A cysteine at the start of a short loop is the most distinctive residue of this site. The target is a thiosulfate sulfurtransferase from an unclassified Oleiphilus, and the binder is an antibody Fv.

Target sequence: MSYKCISVPQARSLMREKACSLVDIRDPASFASVNIEGSVHISNDNVQQYLSDMDKEKPLIVVCYHGNSSQGAAEFFASQGCREVYSLDGGFVEWQQGD

Starting design: VH: QVQLVQSGAEVKKPGASVKVSCKASGYLFTSELINWMRQAPGQGLEWMGWIRPENGETTYADKFQGRVTFTLDTSISTAYMELSRLRSDDTAVYYCARTSPNIFEYESAKWGQGTLVTVSS VL: DVVMTQSPLSLPVTLGQPASISCRSSQSLVNSKGMNMLHWYLQKPGQSPQLLIYLGSFWNWGVPDRFSGSGSGTDFTLKISRVEAEDVGVYYCMQSVQLPLTFGQGTKLEIK

Modelled complex:
């Protein structure tokens, strides 16, 4: 259907309650430097393989820098049959502050 | 913070060349595309091409093929655009802009301040 | 090349009133992944362009929610629900479905 926006506290709570898939669309160097544990870097080069391999029934959280680009990406994943898709409000920048 | 700082305004005569610099800071220079655009006075935006700093790969818009060259100096995180055989209708503000090669990422877009190049006889 | 046509080219608006800008392309802007590769930029007086809306309808960081983008395929619209003084400038649509990247002619928004 469509994606939803989720706050950092809500995302942390969800991840404690369920097994979640996490994807990160930031640039490769930023991702390699620091990221959310368990997240997978996604770009146009690997997204089709990721979609073929993933469990589309698991919650999916999409992460970018500030939570804006992740909305377009979350809409894309929802259009590809992912059942429960979230865009992380505040992005990795806000996630990192809570740590 | 991410910044793209361009070289200063230039005045050139027809037939000359100009080389505009674009110094990047605040991010890993090799991770993003550097685009070049221009805007003639009172006119719209025109894409000239891009360079991938990771490997130096260039793509030029057909209109500029053969007159424009994009180069890099990665040791100082600087991209260059050189336009040769200048004509008066090349008078424009020239912009560099960082964009992500990832079709999902738009928050990283950033433009330089522009460089006025005036071509007059 | 993909031709991008904006309408109107000049848009005088009374402060506080809505504004609407149309962008049409000579061919579909939908890529192989089903994404609308259409973006809106604002160039304020004396400034370089800044991205407002990407992929037809999504806000870039820091963009007020009075801006909205809509449309698909070849027809796209940018709307401002209530024009403010800071919205003055030239609006461009731009396509990234294929190279060369191409812009509309621009729509100059002014307060009357």
């Amino acid at each position: 259907m469509s994606y939803k926006c989720i706050s950092v506290p809500q995302a942390r709570s969800l991840m404690r309650e369920k097994a979640c898939s996490l994807v990160d669309i930031r640039d490769p160097a930023s991702f390699a430097s620091v990221n959310i544990e368990g997240s997978v870097h996604i770009s146009n080069d690997n997204v089709q393989q990721y979609l073929s391999d993933m469990d589309k029934e698991k919650p999916l959280i999409v992460v970018c820098y500030h939570g804006n680009s992740s909305q377009g990406a979350a809409e894309f994943f929802a259009s590809q049959g992912c059942r429960e898709v979230y865009s992380l409000d505040g992005g990795f920048v806000e996630w990192q502050q809570g740590d | 913070q991410v910044q793209l700082v361009q070289s200063g305004a230039e005045v050139k005569k027809p037939g000359a060349s100009v080389k505009v610099s674009c110094k990047a800071s605040g991010y890993l220079f090799t991770s993003e595309l550097i685009n070049w655009m221009r805007q003639a006075p009172g006119q719209g935006l025109e894409w000239m091409g891009w360079i991938r700093p990771e490997n130096g790969e260039t793509t030029y818009a057909d209109k500029f093929q053969g007159r424009v060259t994009f180069t890099l100096d990665t040791s100082i995180s600087t991209a260059y655009m050189e336009l040769s055989r200048l004509r008066s209708d090349d008078t424009a503000v020239y912009y560099c802009a960082r964009t992500s090669p990832n079709i999902f990422e738009y928050e990283s877009a950033k433009w330089g301040q522009g460089t006025l190049v005036t071509v007059s006889s | 090349d993909v031709v991008m046509t904006q309408s109107p080219l000049s848009l005088p608006v009374t402060l506080g009133q809505p504004a609407s800008i149309s962008c049409r392309s000579s061919q579909s802007l939908v890529n192989s992944k089903g994404m609308n590769m259409l973006h809106w930029y604002l160039q304020k007086p004396g400034q370089s362009p800044q991205l407002l809306i990407y992929l037809g309808s999504f806000w870039n960081w820091g963009v007020p929610d009075r801006f909205s983008g809509s449309g698909s395929g070849t027809d796209f619209t940018l709307k401002i629900s209530r024009v403010e003084a800071e919205d003055v400038g030239v609006y461009y649509c731009m396509q990234s479905v294929q190279l060369p990247l191409t812009f509309g002619q621009g729509t100059k928004l002014e307060i009357k």

All the structures and effects on binding described here are computed by a model, and none has been measured at the bench. Numbering runs sequentially along each chain. Binder residues carry VH or VL, while unprefixed residues, such as that cysteine, C64, belong to the target. Each variant is built on and compared with the incumbent, the best design so far, and its mutations carry forward only if it takes that place.

## VL M37L

VL M37, in CDR-L1, makes no lasting contact with the target. What happens when it becomes leucine?

Prediction: The mutation is highly damaging. Leucine makes no lasting contact either, but VH E107 loses its hydrogen bond to the G67 backbone and VL Y54 stops resting on G72. The methionine may support neighbouring interface residues in a way that branched leucine cannot.

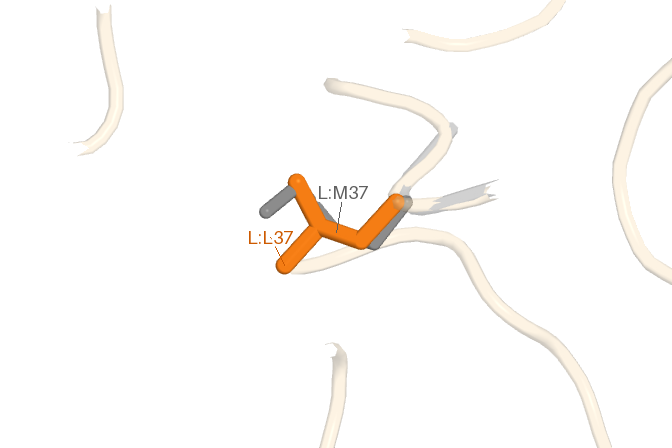
VL M37L, with the old side chain gray and the new one orange; target residues, blue in other close-ups, are too distant to appear. These views use one predicted model apiece and draw its polar contacts as dashes; a bond that most other predictions lack is treated as absent in the text.

## VH E107Q

VH E107, in CDR-H3, hydrogen-bonds to the target backbone from Y65 through S69. How does glutamine fare there?

Prediction: Glutamine is severely damaging, and the model finds no reliable placement for the antibody. The loop probably cradles the carboxylate with its backbone NH groups, an arrangement that would suit a neutral amide less well.

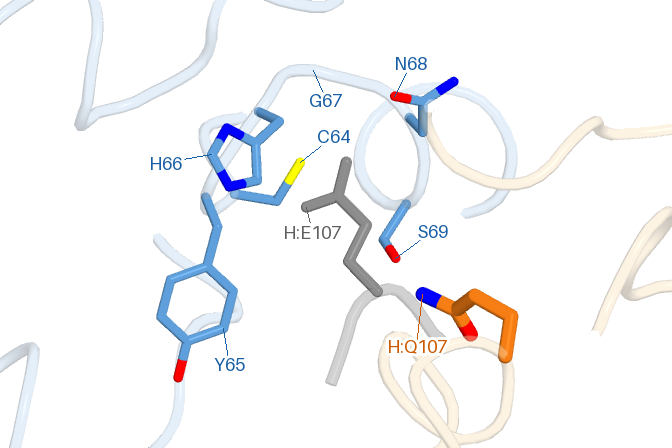
VH E107Q, overlaid on the incumbent's pose beside target residues C64 to S69.

## VH Y106F + VL K33Q

The backbone of VH Y106, in CDR-H3, hydrogen-bonds to S69, while VL K33, in CDR-L1, lies against V47 and F76. What follows from removing the hydroxyl of one and the charge of the other?

Prediction: Together the mutations are highly damaging. The modelled complex becomes uncertain, leaving no contacts to explain the result, and neither change can be blamed alone.

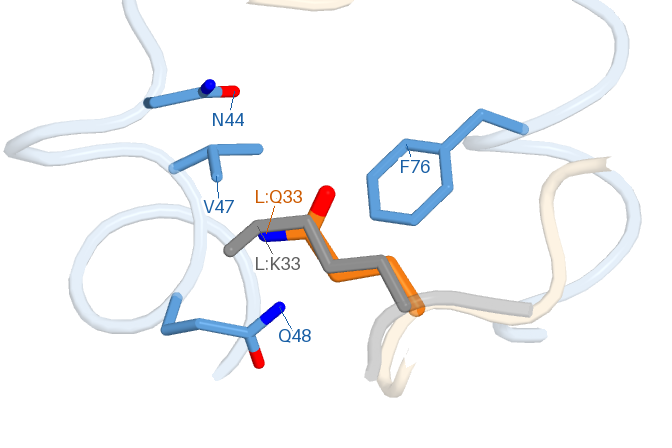
VL K33Q with target residues N44, V47, Q48 and F76.

## VH S31H

VH S31, in CDR-H1, sits against D27. What does histidine do in its place?

Prediction: It is strongly damaging, and no dependable binding geometry emerges. An imidazole ring may be too large for the space that serine occupies.

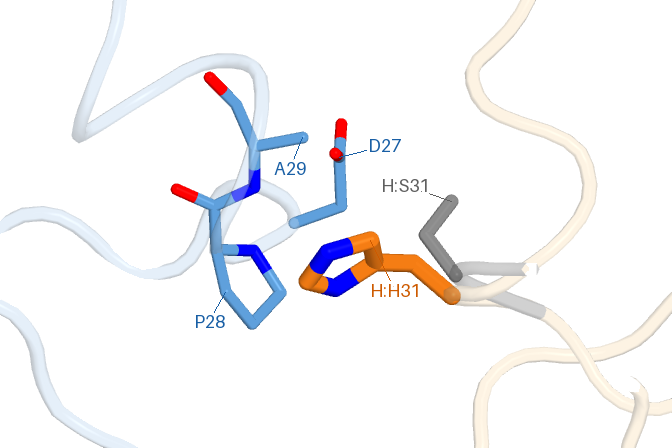
VH S31H, overlaid on the incumbent's pose near target residues D27, P28 and A29.

## VL W61R

VL W61, in CDR-L2, leans on H66. How does the design respond to arginine here?

Prediction: The exchange is severely damaging and leaves the antibody's position unresolved. A flexible cation is probably a poor substitute for a broad aromatic face against the target histidine.

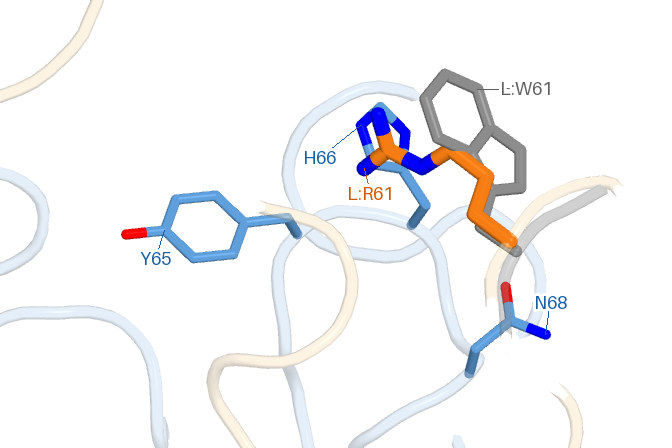
VL W61R, overlaid on the incumbent's pose with target residues Y65, H66 and N68.

## VH L28D + VH Y106L

VH L28, in CDR-H1, touches A29, and VH Y106 bonds to S69 through its backbone. What if the first becomes acidic and the second aliphatic?

Prediction: The pair is highly damaging, with no trustworthy model of the complex. Aspartate might be repelled by nearby D27, or CDR-H3 might need its tyrosine to hold its shape; this variant cannot separate the two.

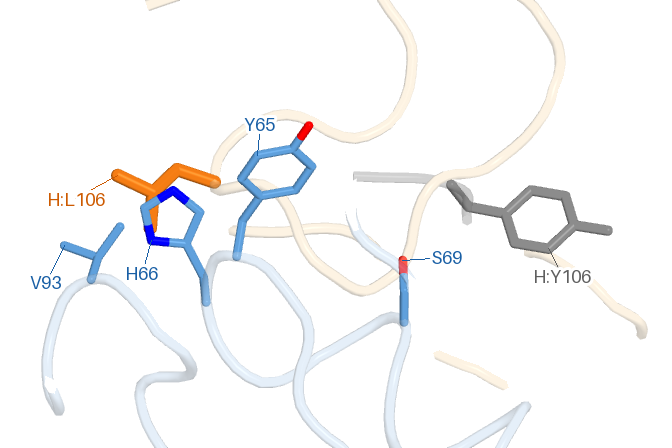
VH Y106L, overlaid on the incumbent's pose with target residues Y65, H66, S69 and V93.

## VL F58Y

VL F58, in CDR-L2, nestles among Y3, Q71, G72 and E75. What difference does an added hydroxyl make?

Prediction: This small addition is strongly damaging, and the antibody no longer settles into a clear position. The ring probably fits closely over the helix at G72, with little room for an extra polar group.

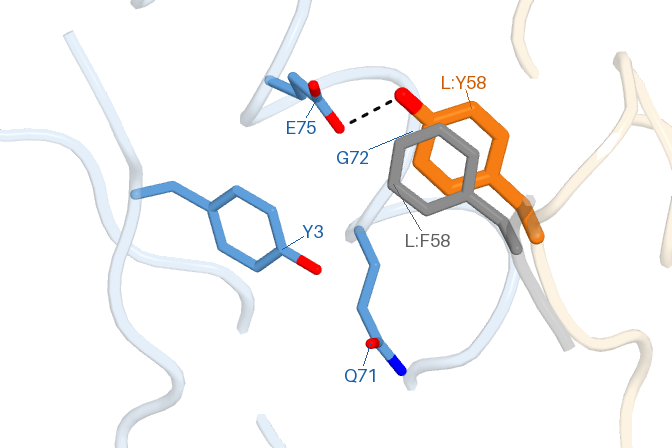
VL F58Y with target residues Y3, Q71, G72 and E75.

## VL K33L

VL K33 lays its charged side chain against V47 and F76. How does leucine compare?

Prediction: Leucine is advantageous, and this variant becomes the incumbent. The new side chain keeps the F76 contact and touches Q48 in place of V47. It likely suits the aromatic surface because it offers hydrocarbon without a charge that needs water around it.

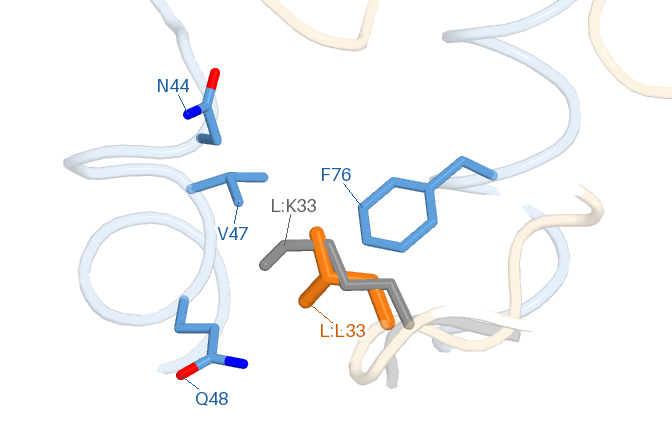
VL K33L with target residues N44, V47, Q48 and F76.

## VH F104N + VH Y106A

VH F104, in CDR-H3, is surrounded by I25, S43, V47, A73 and F76, while VH Y106 makes its backbone bond to S69. What comes of replacing both rings with smaller side chains?

Prediction: The combination is severely damaging, and the model cannot place the antibody with confidence. Asparagine seems a poor match for a largely hydrophobic pocket, although losing the tyrosine may also contribute.

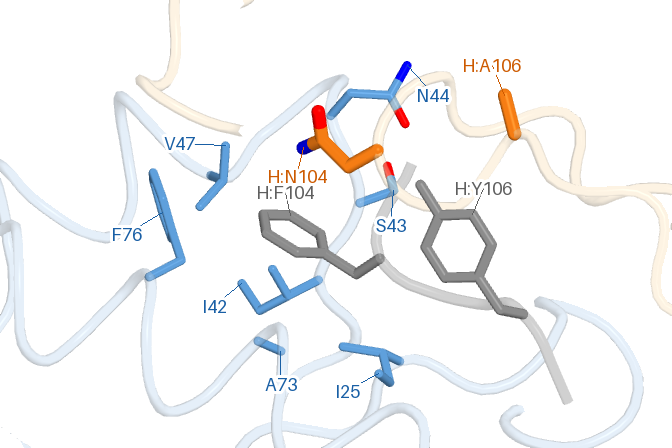
VH F104N + VH Y106A, overlaid on the incumbent's pose with target residues including I25, V47, A73 and F76.

## VL L33M + VL Y54N

VL L33 touches Q48 and F76. The framework residue VL Y54 lies along N68, S69 and G72 and hydrogen-bonds to their backbone. How do methionine and asparagine serve in these places?

Prediction: Jointly they are highly damaging. Methionine retains only F76, and asparagine has no persistent target contact. VH E107 also loses its bond to G67, and VL W61 a contact with N68. Thinner packing at either mutated position could be responsible.

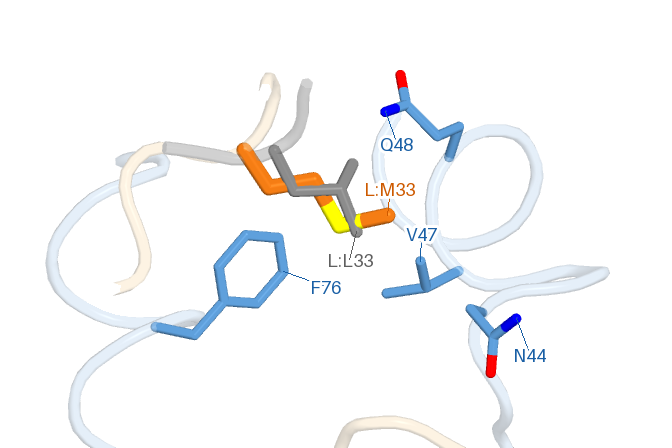
VL L33M with target residues N44, V47, Q48 and F76.

## VH E105S

VH E105, in CDR-H3, rests on Y65 and hydrogen-bonds to S69. What is the effect of shortening it to serine?

Prediction: Serine is damaging. It only grazes I25 and S69, and although VH F104 gains contact with I42, VH E107 stops packing against Y65. The longer side chain probably helps by reaching and covering that target tyrosine.

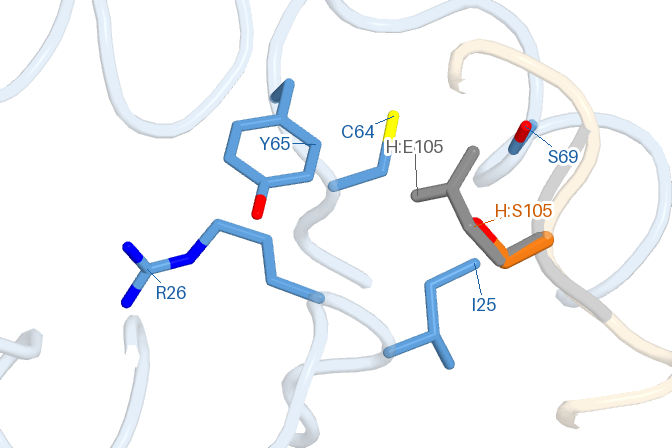
VH E105S with target residues I25, R26, C64, Y65 and S69.

## VH E107D

In the incumbent, VH E107 hydrogen-bonds to the backbone from Y65 through N68 and also contacts S69. What happens with the same charge on a shorter side chain?

Prediction: The mutation is damaging. Aspartate hydrogen-bonds only to S69, and VL Y54 loses its packing against N68. Read alongside the glutamine variant, this suggests that the loop needs both a negative charge and enough length to deliver it.

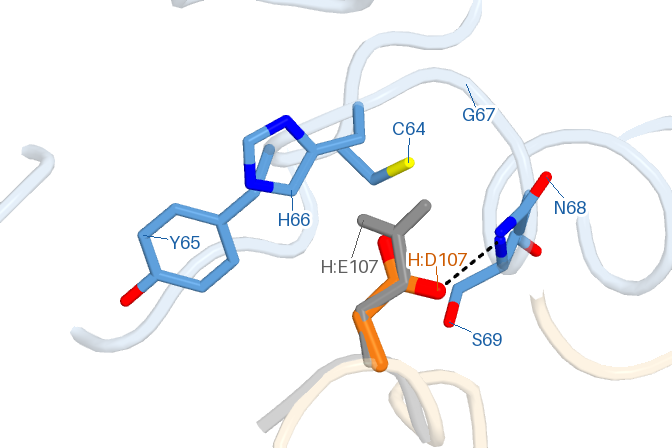
VH E107D beside target residues C64 to S69.

## VL F58W

VL F58 contacts Y3, Q71, G72 and E75. How does a larger aromatic side chain do here?

Prediction: Tryptophan is strongly damaging. It touches only G72, while VH E107 loses its hold on Y65 and VL Y54 its packing against N68; VL L33 picks up V47. As with tyrosine, the extra bulk probably fits poorly, here shifting the surrounding interface.

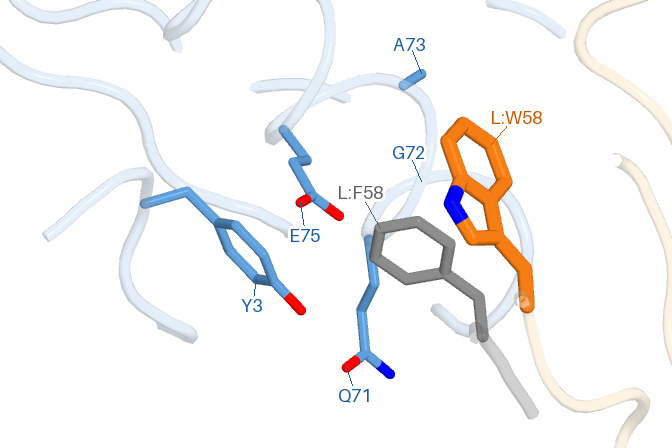
VL F58W with target residues Y3, Q71, G72, A73 and E75.

## VH L28T + VL Y54H

VH L28 touches A29, and VL Y54 packs and hydrogen-bonds along N68, S69 and G72. What do threonine and histidine bring?

Prediction: The pair is advantageous, and both mutations enter the incumbent. Threonine still touches A29, whereas histidine merely brushes N68 and S69. VH E107 gains contact with C64, and VL W61 loses N68. The glutamate may sit deeper in the loop, but the contacts do not clearly explain the gain, and neither mutation can take sole credit.

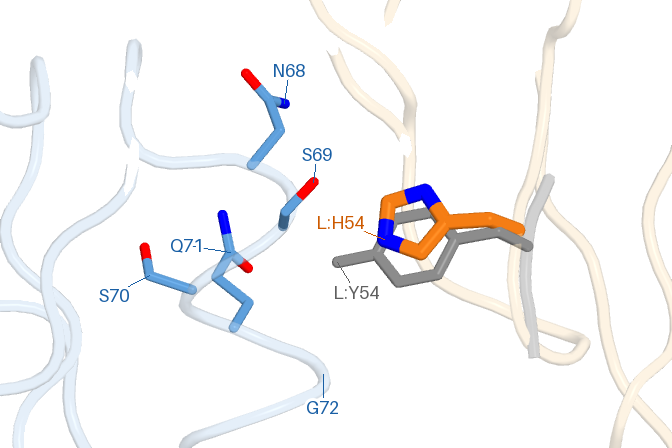
VL Y54H beside target residues N68 to G72.

## VH E107Y + VL F58H

VH E107 now contacts the loop from C64 to S69, and VL F58 still meets Y3, Q71, G72 and E75. What results from tyrosine at the first position and histidine at the second?

Prediction: This variant is severely damaging and yields no reliable complex. Losing the carboxylate is a plausible cause, given the earlier mutations of that glutamate, but the smaller, more polar histidine ring may share the responsibility.

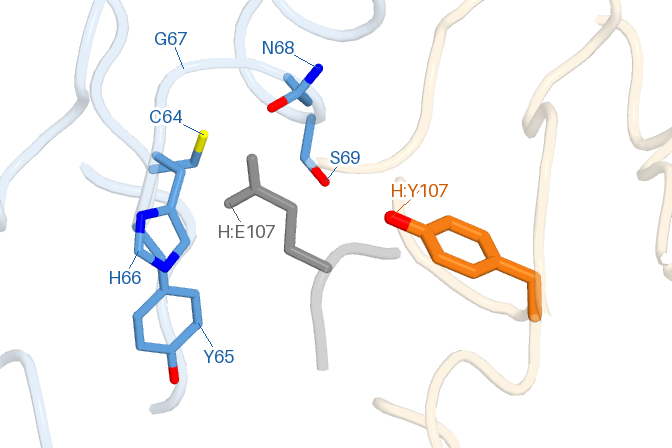
VH E107Y, overlaid on the incumbent's pose beside target residues C64 to S69.

## VH N102R

VH N102, in CDR-H3, hydrogen-bonds to the backbone of I25 and I42 and touches S43. How does arginine, another hydrogen-bond donor, perform?

Prediction: Arginine is highly damaging, leaving the binding geometry in doubt. A compact amide can both donate and accept hydrogen bonds at short range, which a long, charged side chain probably cannot reproduce here.

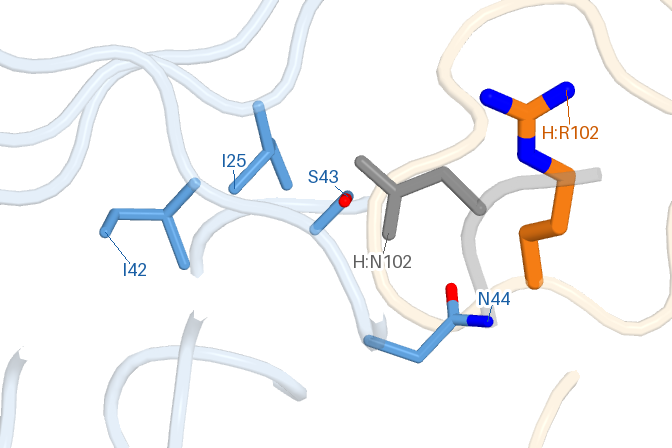
VH N102R, overlaid on the incumbent's pose with target residues I25, I42, S43 and N44.

## VH E32F

VH E32, in CDR-H1, lies close to D27, which is also acidic. What changes with phenylalanine?

Prediction: The mutation is advantageous and joins the incumbent. The ring rests against D27, while VH E105 gains contact with C64 and gives up its hydrogen bond to S69. The benefit likely comes from relieving charge repulsion, perhaps helped by the new packing.

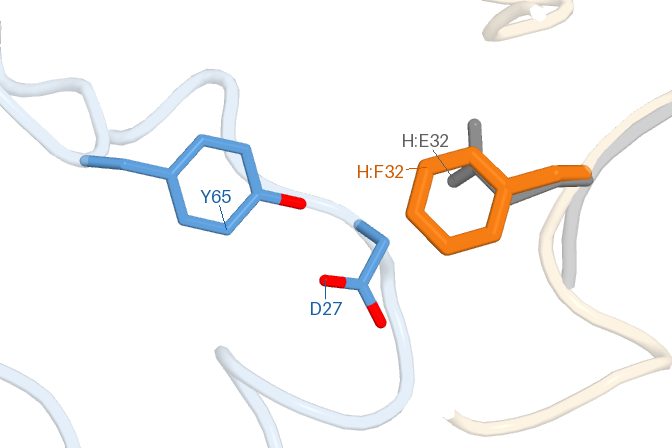
VH E32F with target residues D27 and Y65.

## What the predictions favor

The best design overall carries VH L28T + VH E32F + VL K33L + VL Y54H. This combination is predicted to be highly advantageous relative to the start, and its interface is modelled with confidence.

Final design: VH: QVQLVQSGAEVKKPGASVKVSCKASGYTFTSFLINWMRQAPGQGLEWMGWIRPENGETTYADKFQGRVTFTLDTSISTAYMELSRLRSDDTAVYYCARTSPNIFEYESAKWGQGTLVTVSS VL: DVVMTQSPLSLPVTLGQPASISCRSSQSLVNSLGMNMLHWYLQKPGQSPQLLIHLGSFWNWGVPDRFSGSGSGTDFTLKISRVEAEDVGVYYCMQSVQLPLTFGQGTKLEIK

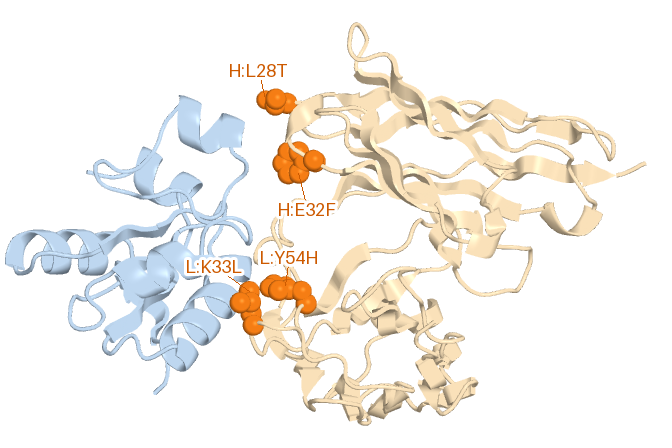
The whole final complex, with the target pale blue, the binder pale orange and the side chains that differ from the start as orange spheres.

Above all, the predictions favor a glutamate at VH 107, reaching the backbone of the loop that follows C64. Neither a neutral amide nor a shorter acid matches it. Around this anchor, CDR-H3 does best with a compact amide at VH 102 and a side chain long enough to cover Y65 at VH 105. VH F104 fills the hydrophobic pocket and VH Y106 bonds to S69 through its backbone; both seem worth keeping, although neither is mutated alone.

In VL, the model prefers phenylalanine at VL 58 against the helix, tryptophan at VL 61 against H66 and nonpolar leucine at VL 33 beside F76. Methionine is favored at VL 37 even without a steady target contact. Histidine at VL 54 and threonine at VH 28 are supported only as a pair.

Near D27, the predictions favor a small serine at VH 31, which hydrogen-bonds to it in the final design, and an uncharged phenylalanine at VH 32. They argue against an acid facing D27, extra bulk at VH 31 or VL 58, and arginine at VH 102 or VL 61.